# A nanobody at the strands of a HicB family protein

The starting design is a nanobody (VHH) that sits across the strands and adjoining loops of a bacterial HicB family protein. The target sequence may represent a single domain.

Target: MITMRYGKYIASVEFDQQAGILYGEVTNLNDVVTFQGRSVSELEQALKESIESYLNACARFGKEPERPYTGVFQVRIRPEVHRWAVMAAQSEGKSLNKWVSEKLEEALKGEHRIANDQPVR

Starting nanobody: DVQLVESGGGVVQPGGSLRLSCVASGYLSSFWSLGWYRQAPGKEREKVAHIFRSGSTNYADSAKGRFTISRDESKNTVYLQMNSLRPEDTAAYYCRAVKRGSRDYYWGQGTLVTVSS

Structure prediction before any mutation:
């Protein structure tokens, strides 16, 4: 599977030999964003234009555009907090990553649409 | 016009399995892609899985390892096999198709999946 990127947006690309065109569809948005072209250069420009059109539509209707989130990020915290989190995770028999993930989910319960889920390892 | 009819939804306990079907009114080769979305109460619609005309697939992170999209071209049908179901999988599940050429897209009516103990 061929992929193409514009900023944070990822698209999958398919070649239609019968039609002589390349088809693309953005895969990390919930909205349907598609594009096509007859060359890689045309396809790259079409992807850019399709994303810009999506963003313009969001702005016109007062909708916050989706931001593709990977679930991976860096945080900067005080060293003593880091040490305490490591100790807390160890006391519960968990990795630091799993412990932090669970705490973030707990902090978001009741105010957001996050269901209880399996801890990330 | 393209019509998509979903079926296979129902009530299942956590850990259970369901297979959703989406029957298209035309040949599957007339679409660039077909896929499944879901919308839980009070949430925005989200992608679950889709399959391209070539047979290549893409899955949301929440579906990887648990859900499998497949198709049967002789029946003009796309399937979503859902295993290890969790309460957070409770939603209306919709089929969506993107038409080859025009890139117009179409939605089915939805089928309800409820995962509860």
């Amino acid at each position: 599977m061929i992929t193409m990127r514009y900023g944070k947006y990822i698209a999958s690309v398919e070649f239609d030999q019968q039609a002589g065109i390349l088809y693309g569809e953005v895969t990390n948005l919930n909205d349907v964003v598609t594009f096509q072209g007859r060359s890689v250069s045309e396809l790259e420009q079409a992807l850019k234009e399709s994303i810009e059109s999506y963003l313009n539509a969001c702005a016109r209707f007062g909708k916050e555009p989706e931001r593709p989130y990977t679930g991976v990020f860096q945080v900067r915290i005080r060293p003593e907090v880091h040490r305490w989190a490591v100790m807390a995770a160890q006391s519960e028999g968990k990795s630091l990553n799993k412990w932090v993930s669970e705490k973030l989910e707990e902090a978001l319960k009741g105010e957001h649409r996050i269901a209880n889920d399996q801890p990330v390892r | 016009d393209v019509q998509l009819v979903e079926s296979g939804g129902g009530v299942v306990q956590p850990g259970g399995s369901l297979r959703l079907s989406c029957v298209a009114s035309g040949y599957l080769s007339s679409f660039w892609s077909l896929g499944w979305y879901r919308q839980a109460p009070g949430k925005e619609r989200e992608k679950v899985a889709h399959i391209f005309r070539s047979g290549s697939t893409n899955y949301a992170d929440s579906a990887k390892g648990r859900f499998t999209i497949s198709r049967d071209e002789s029946k003009n049908t796309v399937y979503l096999q859902m295993n290890s179901l969790r309460p957070e999988d409770t939603a209306a599940y919709y089929c969506r198709a993107v038409k080859r050429g025009s890139r117009d897209y179409y939605w089915g009516q939805g089928t309800l999946v409820t995962v509860s103990s």

Nothing here is measured: structures and effects on binding are all computed. Numbering is sequential along each chain and follows no antibody scheme.

In CDR1, W32 rests on target D16, I21 and Y23, while S33 hydrogen-bonds to target E25. CDR2 lies around target E14. In CDR3, R96 and R100 form salt bridges with target E25 and D16, respectively, and R103 runs along target T34 to Q36. Framework K47 meets target V26, L29 and N30. Each variant is made from, and compared with, the working design, meaning the best design so far.

## The acidic strand and the tip of CDR3

The first swap, S54D, replaces a CDR2 serine that hydrogen-bonds to target E14 through both backbone and side chain. The variant ranks far lower. It has no reliable placement on the target, plausibly because the new carboxylate repels that glutamate.

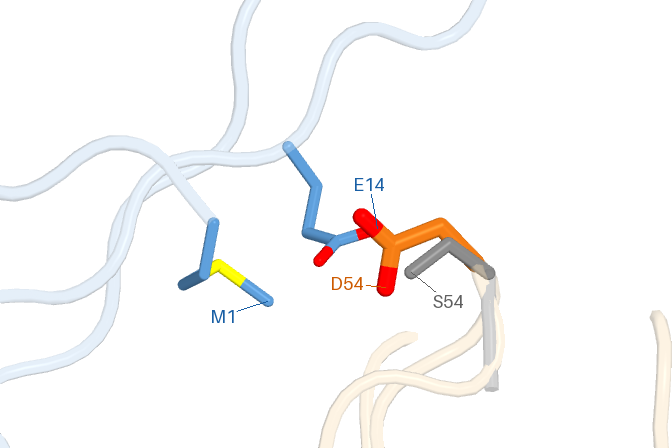
S54D is overlaid on the earlier pose near target M1 and E14, with the old side chain gray, the new one orange and target residues blue. Here and below, any dashes link polar atoms that lie close in one sampled model; the discussion ignores those that don't recur across predictions.

G101D changes a CDR3 glycine that only grazes target Q36. Predicted affinity rises, and the swap enters the working design. The aspartate makes no lasting contact with the target, and binder R100 loses its hydrogen bond to target Q18, so the contacts do not explain the gain.

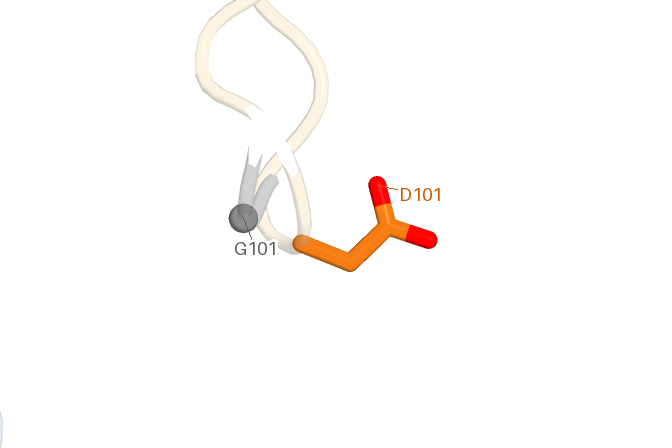
G101D is shown with no target residue near enough to draw.

R53P and N58Y come together in CDR2. The arginine hydrogen-bonds to the backbone of target F15 and lies against target D16, while the asparagine touches target T27. The calculation strongly disfavors the pair and finds no dependable pose. Proline could remove useful contacts and constrain the loop, but neither swap is tested alone.

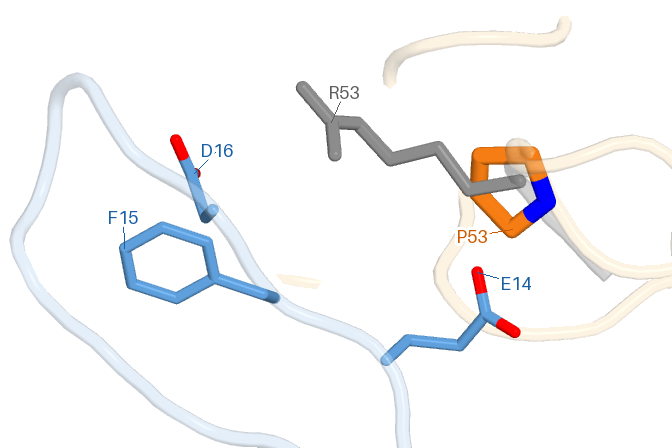
R53P is overlaid on the earlier pose beside target E14, F15 and D16.

## CDR1 and CDR2 across the strands

In CDR1, S33F replaces the serine that hydrogen-bonds to target E25. This is expected to hurt binding severely. No convincing complex emerges, probably because the ring cannot make that bond and needs more room than the site offers.

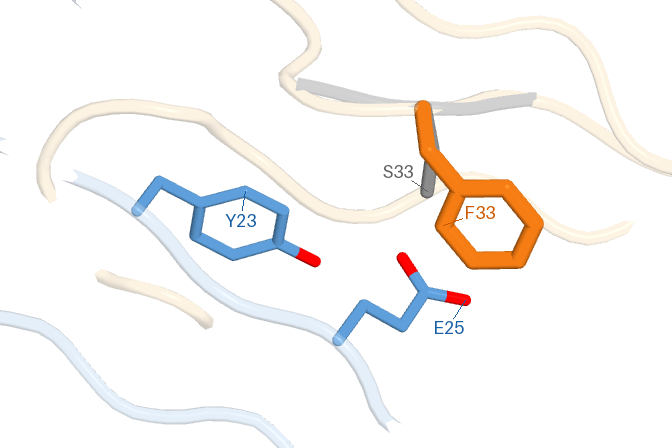
S33F is overlaid on the earlier pose with target Y23 and E25.

R53T exchanges just the CDR2 arginine that contacts target F15 and D16. Predicted affinity falls sharply, and the binder's placement becomes uncertain. Threonine, like proline, lacks the reach and positive charge that seem to suit this acidic stretch.

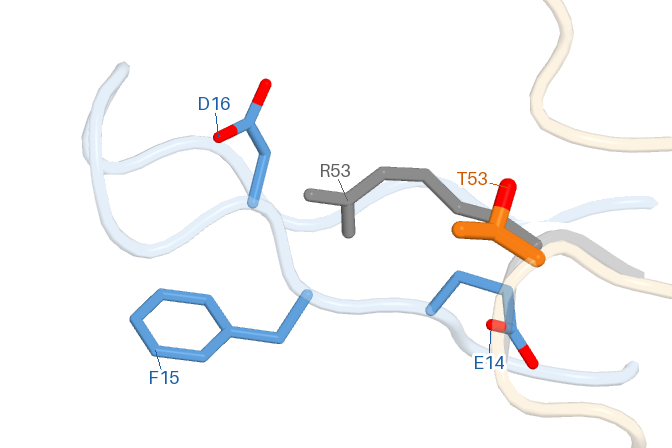
R53T is overlaid on the earlier pose next to target E14, F15 and D16.

S54R and N58W alter the CDR2 serine bonded to target E14 and the asparagine resting on target T27. The variant ranks far higher, and both swaps join G101D in the working design. The pose shifts: binder R54 keeps the backbone hydrogen bond to target E14 and lies along target E14 and D16, while binder W58 covers target M1 and T27. Framework K47 trades its bonds to the backbone of target V26 and L29 for a salt bridge with target E25. Arginine likely complements the acidic strand and tryptophan supplies a broad packing surface, although this comparison cannot divide the credit.

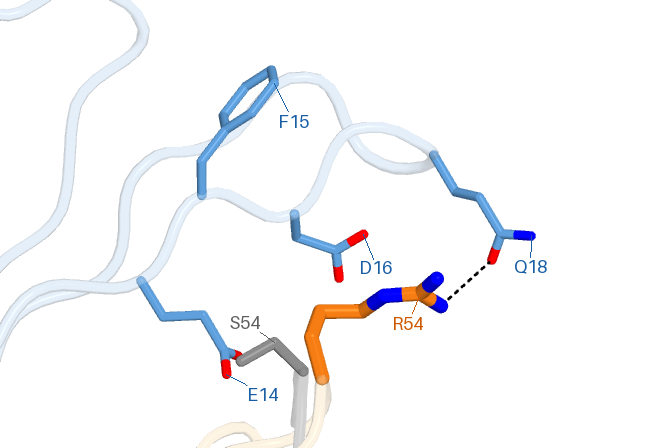
S54R appears with target E14, F15, D16 and Q18, the old binder overlaid on the new pose.

## Around target Y23 and E25

S33F is now applied to this working design, where the serine touches target Y23 as well as bonding to target E25. The swap is again heavily disfavored by the calculation, with no trustworthy pose. The shifted interface apparently still needs a small, polar residue here.

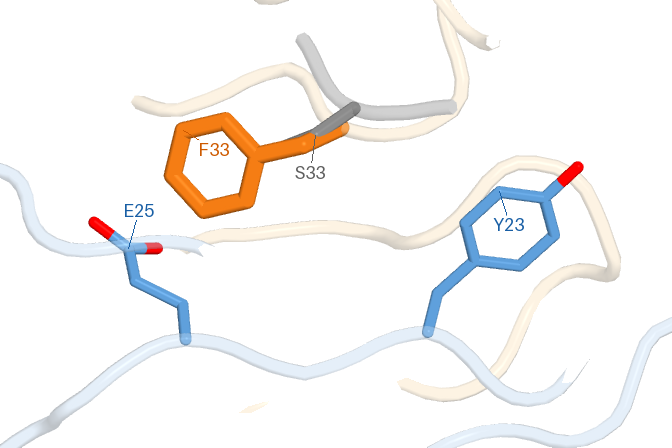
S33F is shown beside target Y23 and E25.

V98F enlarges a CDR3 valine seated against target Y23 and T34. Predicted affinity drops steeply. The binder finds no well-defined position, which suggests that a hydrophobic residue here must also be compact.

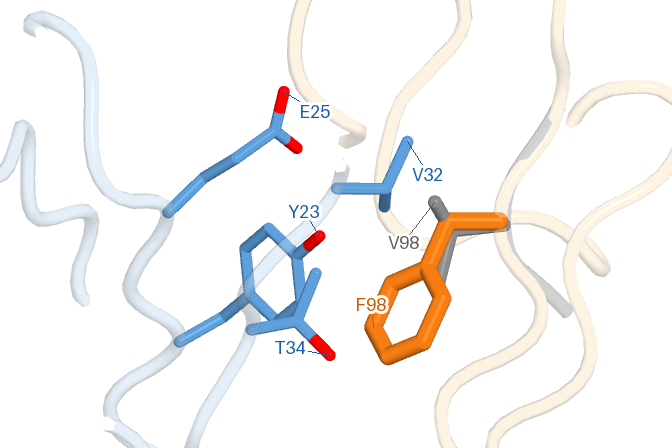
V98F is overlaid on the earlier pose among target Y23, E25, V32 and T34.

S56V and T57R change neighbors in CDR2. The serine lies against target E14 and bonds to it through backbone and side chain, whereas the threonine only brushes target M1. This variant ranks much lower. In an altered pose, the valine makes glancing contact with target T34 and the arginine has no consistent partner. Loss of the serine hydroxyl is a plausible cause, though the arginine may contribute.

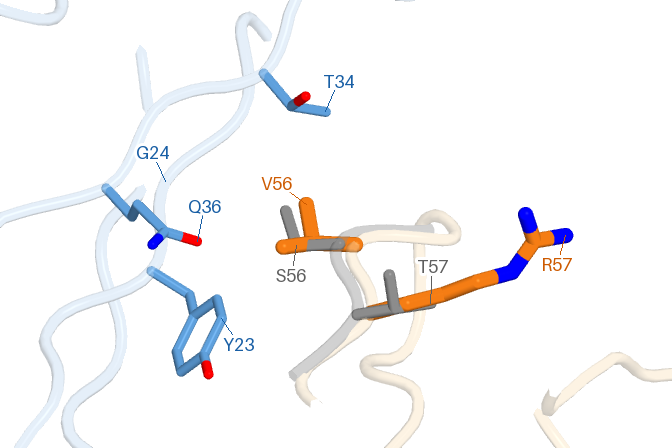
S56V and T57R appear with target Y23, G24, T34 and Q36, the old binder overlaid on the new pose.

F52K replaces the CDR2 ring that spans target S12, V13, E14, Y23 and E25. A large loss of affinity is predicted, and the pose is unresolved. Although lysine could in principle pair with either glutamate, the site seems to need a flat surface bridging the strands.

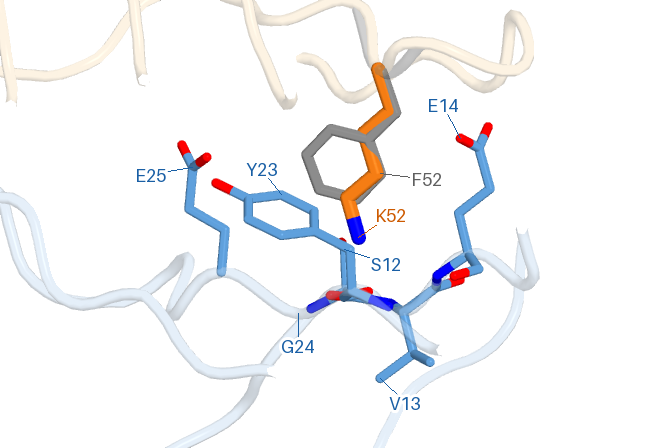
F52K is overlaid on the earlier pose against target S12 to E14 and Y23 to E25.

S33D and V98I act on either side of target Y23. Both original residues touch it, with the serine also bonding to target E25 and the valine meeting target T34. The combination is expected to hurt greatly, and it yields no credible complex. Aspartate may repel the glutamate and isoleucine may crowd its site, but their effects cannot be separated.

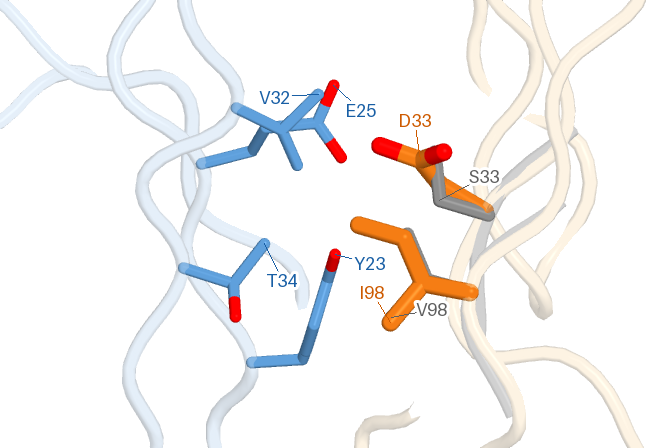
S33D and V98I are overlaid on the earlier pose with target Y23, E25, V32 and T34.

R96L substitutes the CDR3 arginine that forms a salt bridge with target E25 and leans on target V32. The variant ranks far below the working design and lacks a settled pose. Leucine offers nonpolar bulk without charge, so the missing salt bridge is the likely reason.

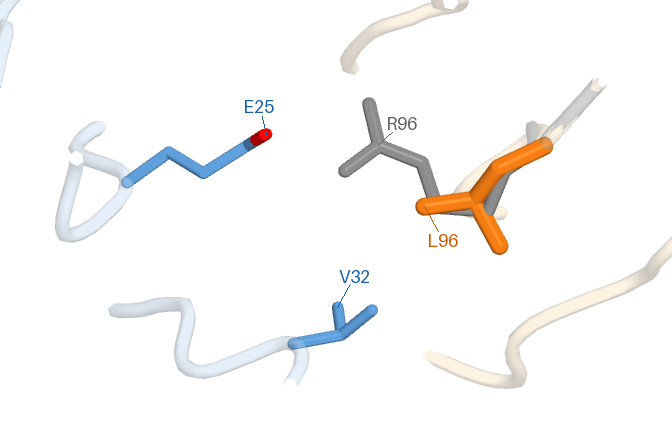
R96L is overlaid on the earlier pose near target E25 and V32.

## The CDR3 and CDR2 flanks

R100Y and Y105F both fall in CDR3, where the arginine now only skims target A19 and Q36 and the tyrosine rests on target V32. Predicted affinity falls. Binder Y100 packs against and hydrogen-bonds to target Y23, and binder F105 keeps the valine contact. Binder H50 gains contact with target E25, and binder R54 gains a salt bridge with target D16. However, binder S33, F52 and R103 all lose their packing on target Y23. The new tyrosine may engage that ring at their expense, although a cost from Y105F cannot be excluded.

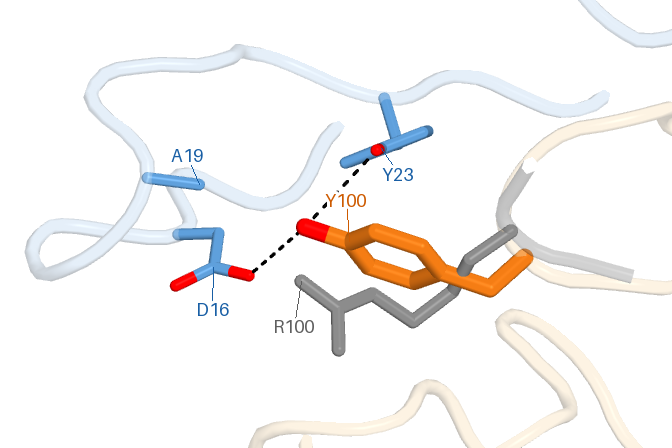
R100Y is shown with target D16, A19 and Y23.

W58N and R103T affect both flanks. The tryptophan covers target M1 and T27, while the arginine lies along target Y23 and T34 to Q36, hydrogen-bonding to T34 and Q36. The calculation disfavors this pair by a wide margin. Binder N58 touches target T27 and bonds to target S12, but binder T103 scarcely reaches the target. New hydrogen bonds from binder K47 and R53 apparently do not compensate for shortening two large side chains, either of which could account for the loss.

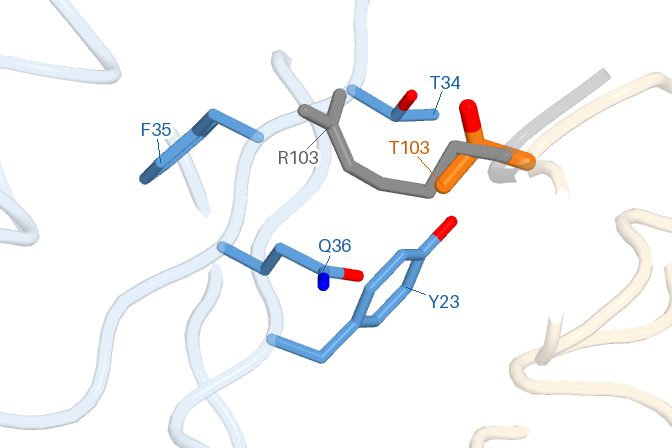
R103T is shown beside target Y23, T34, F35 and Q36.

W58L changes only the tryptophan over target M1 and T27. The variant ranks far lower. Leucine still touches both residues, but the pose shifts, and framework K47 gives up its salt bridge with target E25 for its earlier backbone bonds. Binder S33 and F52 also lose some packing. The tryptophan therefore matters in its own right, perhaps because its broad ring holds the whole binder in the favored orientation.

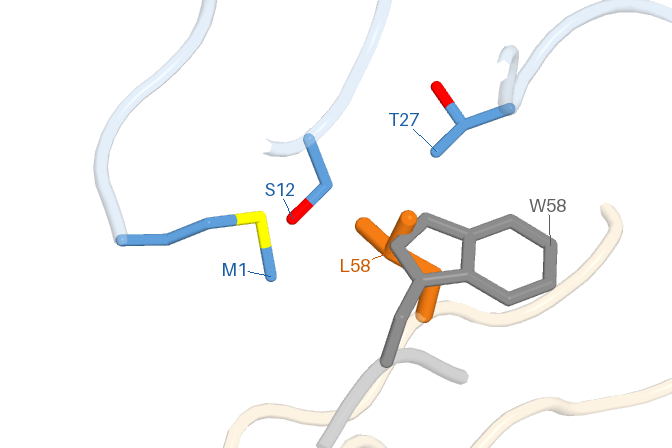
W58L is shown with target M1, S12 and T27.

R54P and G55L modify the CDR2 turn, where both residues bond to target E14 through their backbones and the arginine also lies against target E14 and D16. Predicted affinity falls a long way, and no reliable pose remains. Proline lacks a backbone NH and leucine cannot easily adopt all of glycine's conformations, so either may disrupt the turn.

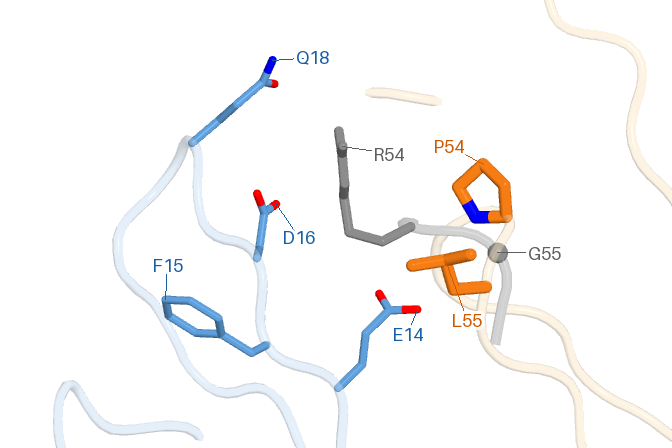
R54P and G55L are overlaid on the earlier pose near target E14, F15, D16 and Q18.

## The interface as a whole

The best design carries G101D, S54R and N58W, and it ranks far higher than the start, with a confidently predicted interface.

Final nanobody: DVQLVESGGGVVQPGGSLRLSCVASGYLSSFWSLGWYRQAPGKEREKVAHIFRRGSTWYADSAKGRFTISRDESKNTVYLQMNSLRPEDTAAYYCRAVKRDSRDYYWGQGTLVTVSS

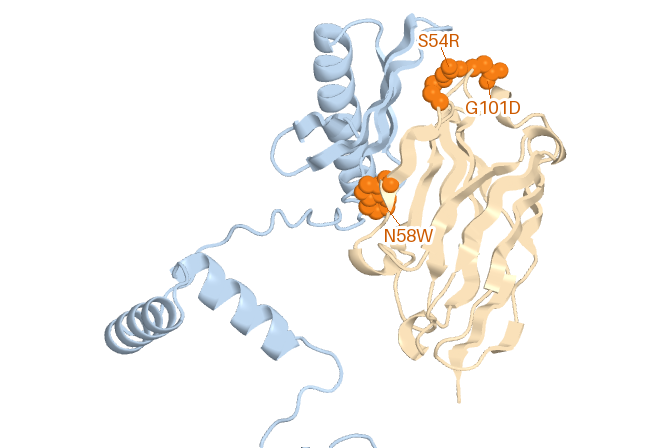
The final complex is shown with the target pale blue, the binder pale orange and the side chains that differ from the start as orange spheres.

The predictions favor a binder that meets the target's acidic residues with well-placed positive charges and hydrogen bonds. Binder K47 and R96 pair with target E25, binder R53 pairs with target D16, and the CDR2 backbone from R53 to S56 grips target E14, aided by the serine hydroxyl. They also favor broad aromatic surfaces, with binder F52 across the strands and binder W58 over target M1 and T27. Around target Y23, the preferred arrangement is a small hydroxyl residue at binder position 33, a compact hydrophobic one at 98 and a long arginine at 103, although that arginine is changed only alongside another swap. Aspartate at binder position 101 is favored without an evident contact.

The changes to avoid, by the same predictions, are acidic side chains beside target E14 or E25, bulky rings at binder positions 33 and 98, loss of the arginines at 53 and 96, and swaps likely to distort the CDR2 turn. Positive charge does not stand in for the ring at binder position 52, nor does leucine for the ring at 58.